User: A phenylalanine on one of the target's strands, with another close by, gives this site an aromatic centre. The target is a HIRAN domain-containing protein from Methanobrevibacter, possibly just one domain of it.

Target: MVDFSEMFITVNGTSFFHGVKPFQIGSILKLVKDPENLHDGEAIKVLMRYAGQVGFVANSPKTVAKGAMSAGRIYDKIMNPDYAKVRFIFKDSIIAQVLSHDELEQEKSDENSDVNKI

Starting 72-residue minibinder: QEEEEEEDLEEFEELMEEAFAEFMEEIKEAGNKGNDKLYKKLIKQFRRLKQIFLGLLDEEEEKAKKKKKKAQ

Structure prediction before any mutation:
């Protein structure tokens, strides 16, 4: 397991689900690999508690924020499932950080954390 | 020197507050508690997030320039 505490992603495709309204700074996101995706074999679904799927990890130079990593770059580096936390939202751009091993274990130790409920 | 530093901090806080409020509080708390390991980790993460944010802001400013040019 690789510890990439600075592994940042962009969430896109939100308009096909619930838009940006479900997202808040600090929201816990569940990342689920979608290898059967007909449009992208590196697709990673993004899910939230109560809302189900809310988007995808961006995988195009046109949609990935500069400085963030595409779905293809993180695909073999994350677990399935894995988890991220929303760090900021600027207009319709949602930037999250994949939780490191230590950060994920800390979240799991809190029975009230959404990581235990997604 | 004092005035210049305060203006720089105020400018950054205004740009950052909307986007980073909770994260900035975590950094301040780690520093106040003397948790050096966590503070350094959060500062490193903040630098990366700042670069991403500034890139998104630049894109919005470039769009505004193009819109202003077309309007005139």
């Amino acid at each position: 397991m690789v510890d990439f505490s600075e592994m940042f992603i962009t969430v896109n495709g939100t308009s096909f689900f619930h838009g940006v309204k479900p997202f808040q700074i600090g929201s816990i996101l569940k990342l689920v690999k979608d290898p059967e995706n007909l449009h992208d074999g590196e697709a990673i679904k993004v899910l939230m508690r109560y809302a189900g799927q809310v988007g995808f990890v961006a995988n195009s130079p046109k949609t990935v924020a500069k400085g963030a990593m595409s779905a293809g770059r993180i695909y073999d580096k994350i677990m399935n499932p894995d988890y991220a936390k929303v760090r900021f939202i600027f207009k319709d751009s949602i930037i999250a950080q994949v939780l490191s091993h230590d950060e994920l274990e800390q979240e799991k130790s809190d029975e009230n954390s959404d990581v235990n409920k997604i | 020197q004092e005035e210049e530093e305060e203006e720089d901090l105020e400018e950054f806080e205004e740009l950052m507050e909307e986007a980073f409020a909770e994260f900035m509080e975590e950094i301040k708390e780690a520093g106040n508690k003397g948790n050096d390991k966590l503070y350094k980790k959060l500062i490193k993460q903040f630098r990366r997030l700042k670069q991403i944010f500034l890139g998104l802001l630049d894109e919005e400013e470039e769009k505004a320039k193009k819109k202003k040019k077309k309007a005139q």

How do they meet?

Expert: Two binder helices cover that residue, Phe88, along with the target's Phe90 and Phe8, and charged residues ring the patch. All structures here, and all verdicts on whether binding rises, falls or holds, are computed rather than measured.

User: Would you expect the binder mutation F53I to destabilise the complex?

Expert: No, it is likely stabilised by a large margin, and this becomes the current lead. Phe53, on helix 2, touches target Phe88 and Phe90, while Ile53 touches only Phe88. Lys41 and Lys44 lose salt bridges, but on helix 1, Phe12 reaches target Phe88, Glu11 reaches Phe90 and Asp8 pairs with Lys91. The smaller side chain may let that helix settle closer.

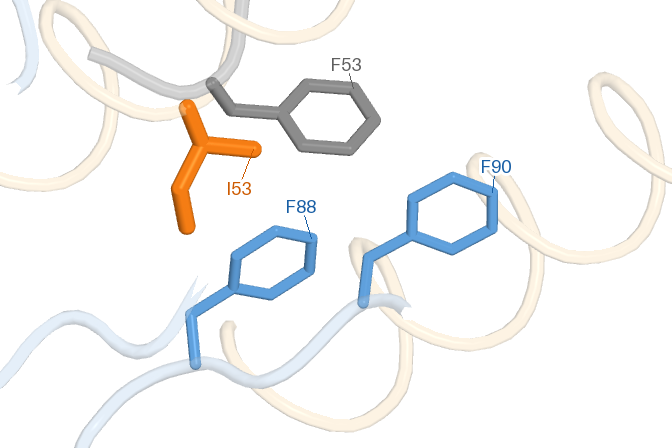
F53I beside target Phe88 and Phe90, with the old side chain gray, the new one orange and target residues blue. The close-ups each come from a single predicted structure, whose polar contacts are dashed; the text goes by what most predictions agree on, which may be fewer bonds.

User: Claim: F12S+K33Q+K41R+R48K and the current lead bind about equally. True or false?

Expert: False; predicted binding is far worse. Ser12 keeps target Phe90 but loses Phe88, Lys48 lacks arginine's salt bridge to target Glu6, and Gln33 gives up a faint touch on target Gln106. Arg41 still pairs with target Asp102. Lost aromatic packing is a plausible cause, though no mutation is isolated.

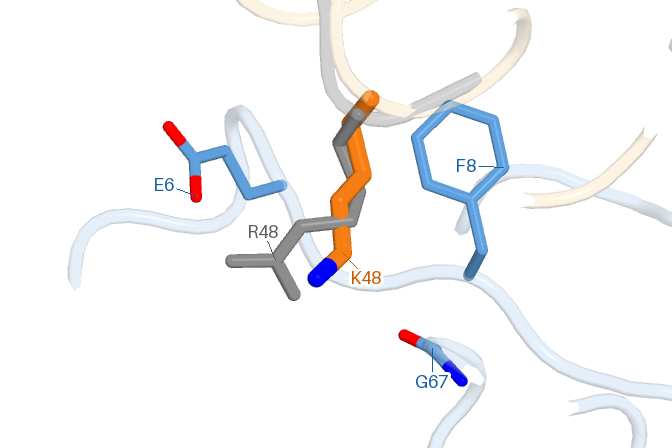
R48K beside target Glu6, Phe8 and Gly67.

User: Would E11R+E26V+K33N+I53K bind less well?

Expert: Yes, far less well by prediction, and no reliable bound arrangement emerges. Valine cannot form Glu26's salt bridges to target Lys85 and Arg87, and Lys53 puts a charge where isoleucine meets target Phe88. Either could contribute.

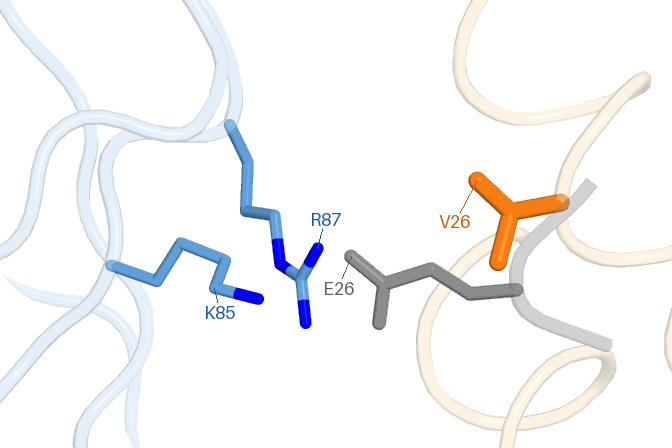
E26V with target Lys85 and Arg87.

User: Should L38I destabilise the complex?

Expert: No, stability likely stays the same, so the lead stands. Leu38 grazes target Glu103 and Gln106, while Ile38 rests against Asp102 and Gln106. This polar edge seems to accept either shape.

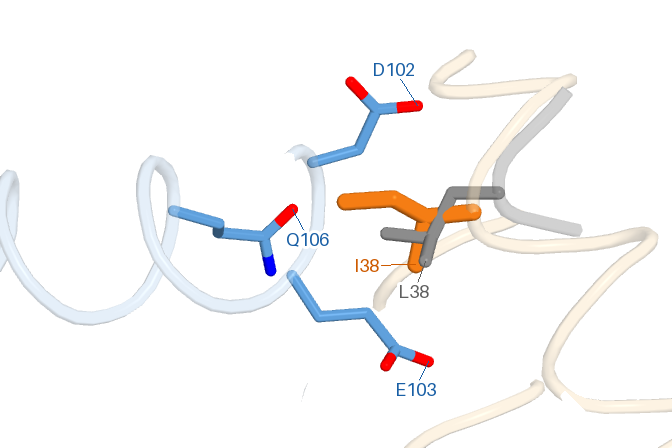
L38I near target Asp102, Glu103 and Gln106.

User: True or false: A19Q+E26D+Q45L+R48K binds about as well as the current lead.

Expert: False; it is expected to bind far worse. Gln19 gains a hydrogen bond to the backbone of target Ile89, and Asp26 keeps its salt bridges. However, Leu45 loses hydrogen bonds to target Gln97 and Glu103, Lys48 loses bonds to target Glu6 and Gly67, and Lys41 leaves target Asp102. These polar losses may add up.

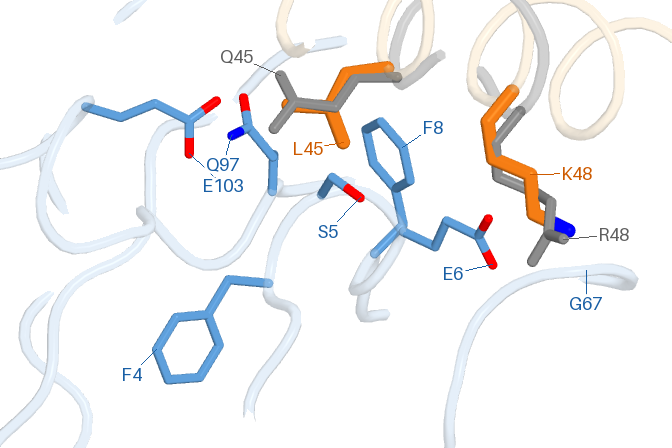
Q45L+R48K with target residues including Glu6, Phe8, Gly67, Gln97 and Glu103.

User: Does F12M weaken binding?

Expert: Yes, predicted binding drops. Met12 touches target Phe88 and Phe90 just as Phe12 does, so the contacts alone don't explain it. A rigid ring may fit those aromatics better than a flexible chain.

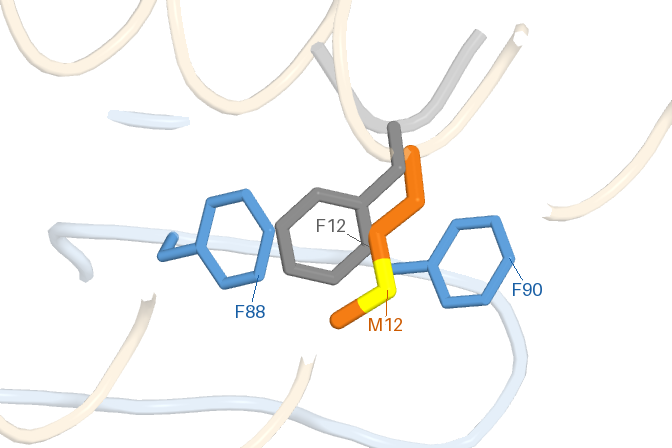
F12M against target Phe88 and Phe90.

User: Would you expect E60K to destabilise the complex?

Expert: No, stability is likely unchanged, although Arg48 loses its hydrogen bond to target Gly67. Glu60 and Lys60, late in helix 2, both lie against target Phe90, suggesting that the chain's carbons matter more than its charge.

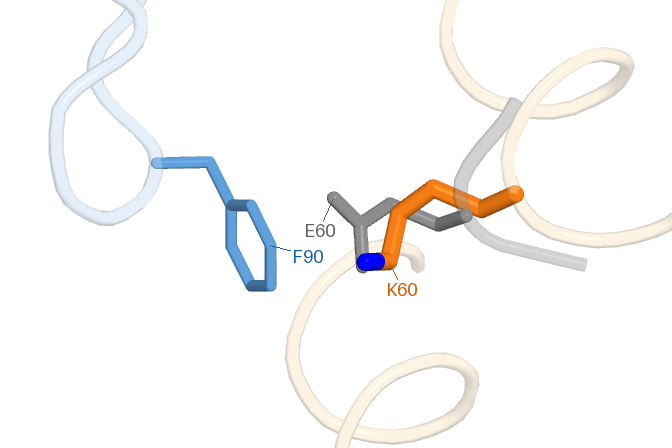
E60K beside target Phe90.

User: Claim: F23Y leaves binding about the same. True or false?

Expert: False; modelled binding is worse. Either ring, projecting from helix 1, rests on target Arg87. The contacts show no cause, though the added hydroxyl may be costly to bury.

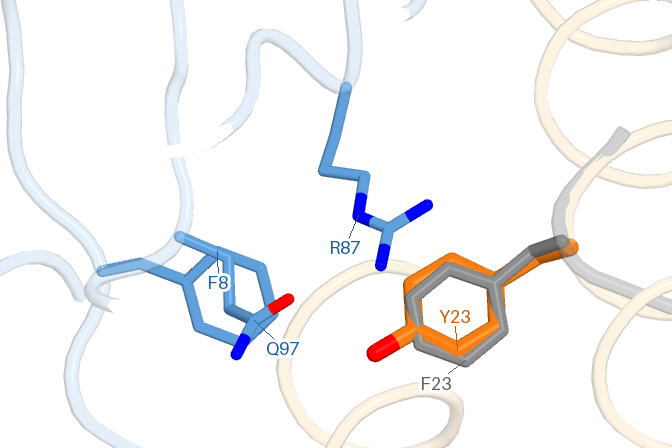
F23Y near target Phe8, Arg87 and Gln97.

User: Would K41Q+Q45A+R48K+G55A bind less well?

Expert: No, it is predicted to bind better and becomes the current lead. Gln41 replaces a salt bridge to target Asp102 with hydrogen bonds to Asp102 and Ser100. Ala45 gives up hydrogen bonds to target Gln97 and Glu103 but touches Phe8. Lys48 stays against target Glu6 and Phe8 without arginine's polar bonds. Ala55 brushes target Lys66 and may steady helix 2. No single mutation can take the credit, but R48K evidently can belong to an improved design.

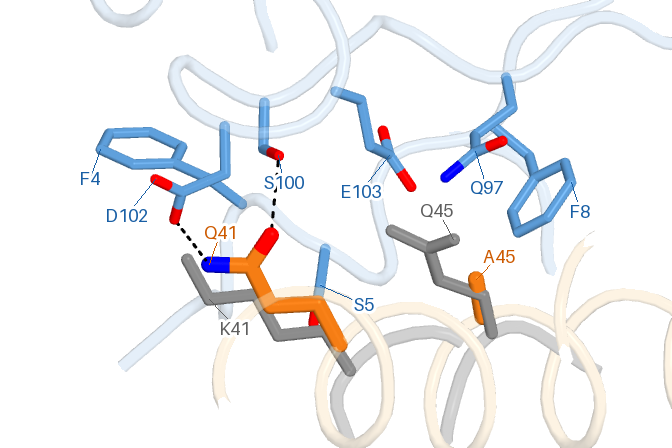
Q45A+K41Q with target residues including Phe8, Gln97, Ser100, Asp102 and Glu103.

User: Is E60D destabilising?

Expert: Yes, the complex is likely less stable. Asp60 gains a salt bridge to target Lys91 but loses glutamate's contact with Phe90. Since lysine keeps that contact and is tolerated, reaching the ring seems worth more than the ion pair.

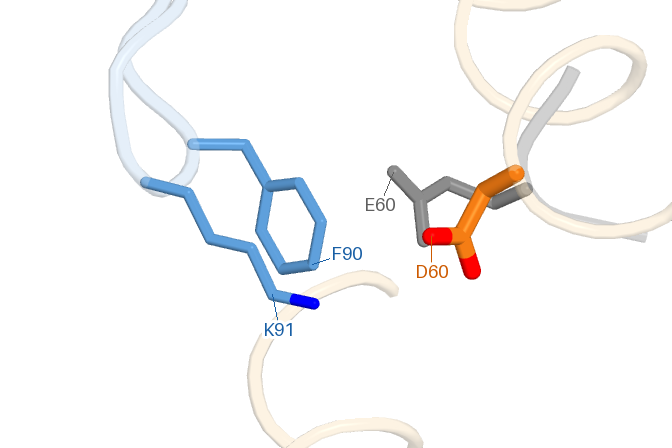
E60D with target Phe90 and Lys91.

User: True or false: D8E and the current lead bind about equally.

Expert: True, as predicted. Both acids, early in helix 1, form a salt bridge with target Lys91, so the extra length apparently adds nothing. The lead keeps Asp8.

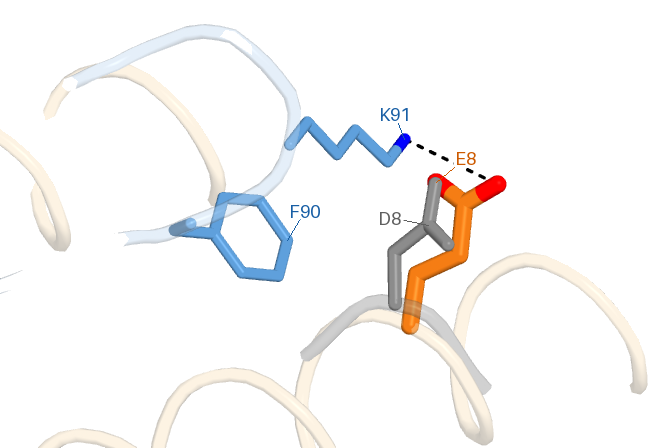
D8E near target Phe90 and Lys91.

User: Would E10K bind less well?

Expert: No, about as well in the prediction. Neither residue has a lasting contact with the target, which probably explains why reversing the charge matters little.

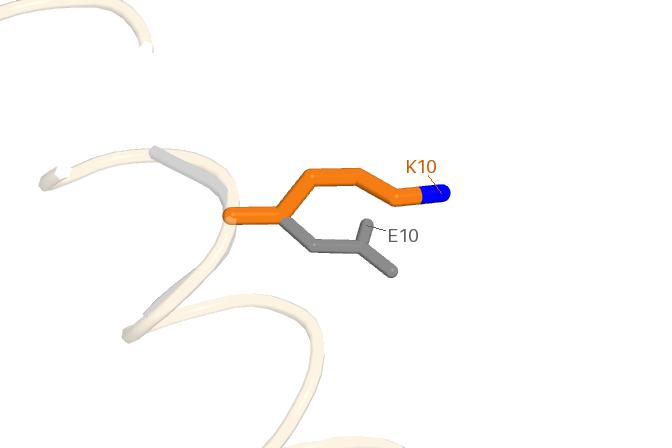
E10K, with no target residue close enough to draw.

User: Would you expect K37E+Q41L+L42V+E59I to destabilise the complex?

Expert: Yes, likely severely, with no trustworthy placement of the binder. In the lead, Lys37 forms a salt bridge with target Asp102, and Gln41 hydrogen-bonds to it and Ser100. Glutamate could repel that acid, and leucine cannot make those bonds. Leu42 and Glu59 have only marginal contacts, though their replacements may also contribute.

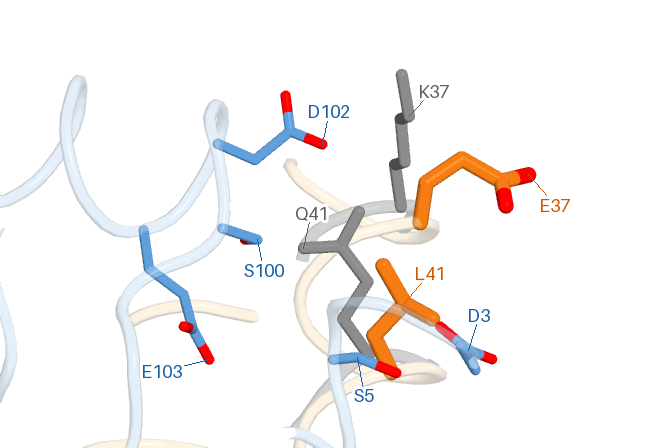
Q41L+K37E overlaid on the lead's pose, with target residues including Ser100, Asp102 and Glu103.

User: Claim: A45M binds about as well as the current lead. True or false?

Expert: True; predicted binding holds, and the lead keeps alanine. Met45 retains target Phe8 and adds Ser5, Gln97 and Glu103, while Gln41 loses Ser5. There seems to be room here, but little reward for filling it.

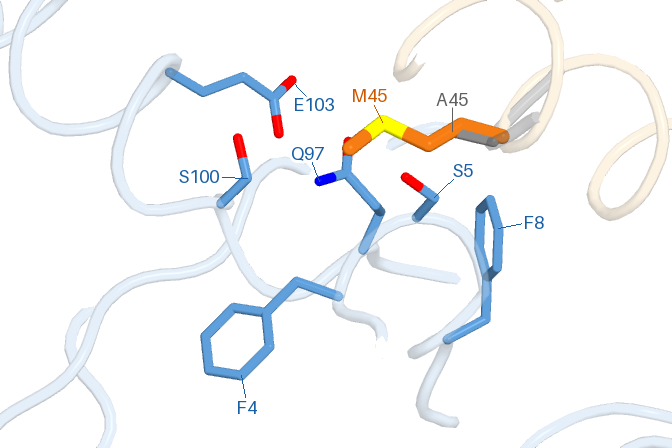
A45M among target residues including Ser5, Phe8, Gln97 and Glu103.

User: Would L15T+L42F+K44R+E60Y bind less well?

Expert: Yes, it is expected to. Arg44 adds a salt bridge to target Glu6, Phe42 meets target Glu103, and Tyr60 touches target Phe90 and Lys91. Meanwhile Thr15 trades target Phe90 for Phe88, Gln41 no longer nestles against target Asp102, and Lys48 leaves Glu6. The losses may outweigh the gains, but the cause is unresolved.

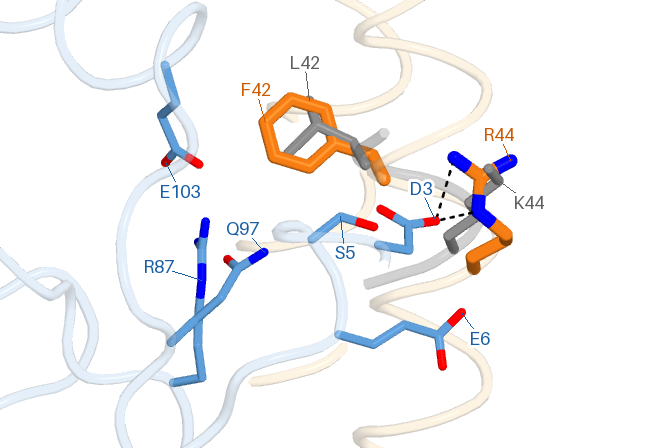
K44R+L42F with target residues including Asp3, Glu6, Arg87 and Glu103.

User: Should F12Y+Q41H+L49E+I52F destabilise the complex?

Expert: Yes, a large loss is predicted, and no dependable binding position is found. In the lead, Leu49 touches target Phe8 and Arg87, and Ile52 fits among target Phe8, Gly67, Ala68 and Ile95. Glu49 could bury a charge and Phe52 could crowd that space. The other two mutations also alter interface residues, so blame is uncertain.

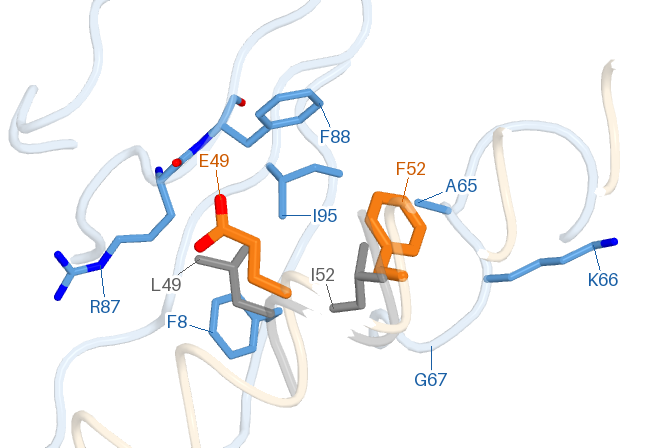
I52F+L49E overlaid on the lead's pose, with target residues including Phe8, Gly67, Arg87 and Ile95.

User: Which design comes out best overall?

Expert: The one carrying F53I+K41Q+Q45A+R48K+G55A. It has a confidently modelled interface and is predicted to bind far better than the start.

Final sequence: QEEEEEEDLEEFEELMEEAFAEFMEEIKEAGNKGNDKLYKQLIKAFRKLKQIILALLDEEEEKAKKKKKKAQ

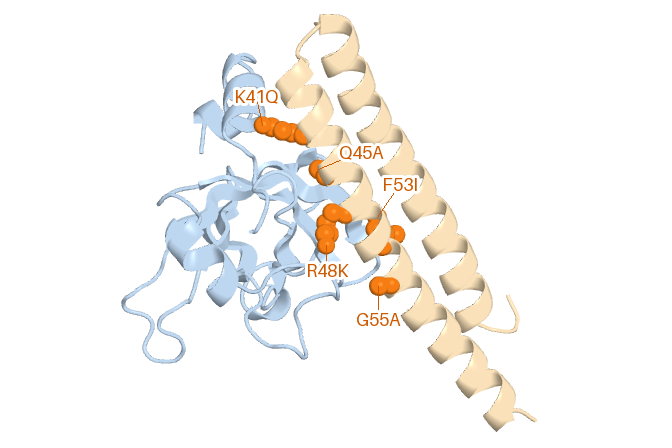
The final complex, with the target pale blue, the binder pale orange and side chains that differ from the start as orange spheres.

User: What does this target want from a binder?

Expert: The predictions favor hydrophobic cover for target Phe8, Phe88, Phe90 and Ile95, supplied by the binder's Phe12, Leu15, Leu49, Ile52, Ile53 and Leu56. Single mutations support isoleucine over phenylalanine at 53, phenylalanine over methionine at 12, phenylalanine over tyrosine at 23, and a side chain at 60 long enough to reach Phe90.

Around the rim, the best model pairs binder acids at 8 and 26 with target Lys91 and Lys85/Arg87, binder Lys37 and Gln41 with target Asp102, and binder Lys44 with target Asp3. Binder positions 10, 38 and 45 tolerate the single swaps tried.

The predictions discourage trading aromatic contact for a salt bridge. They also suggest avoiding charges at 49 or 53, extra bulk at 52, and loss of the polar partners at 26, 37 and 41, though that evidence comes from combined mutations.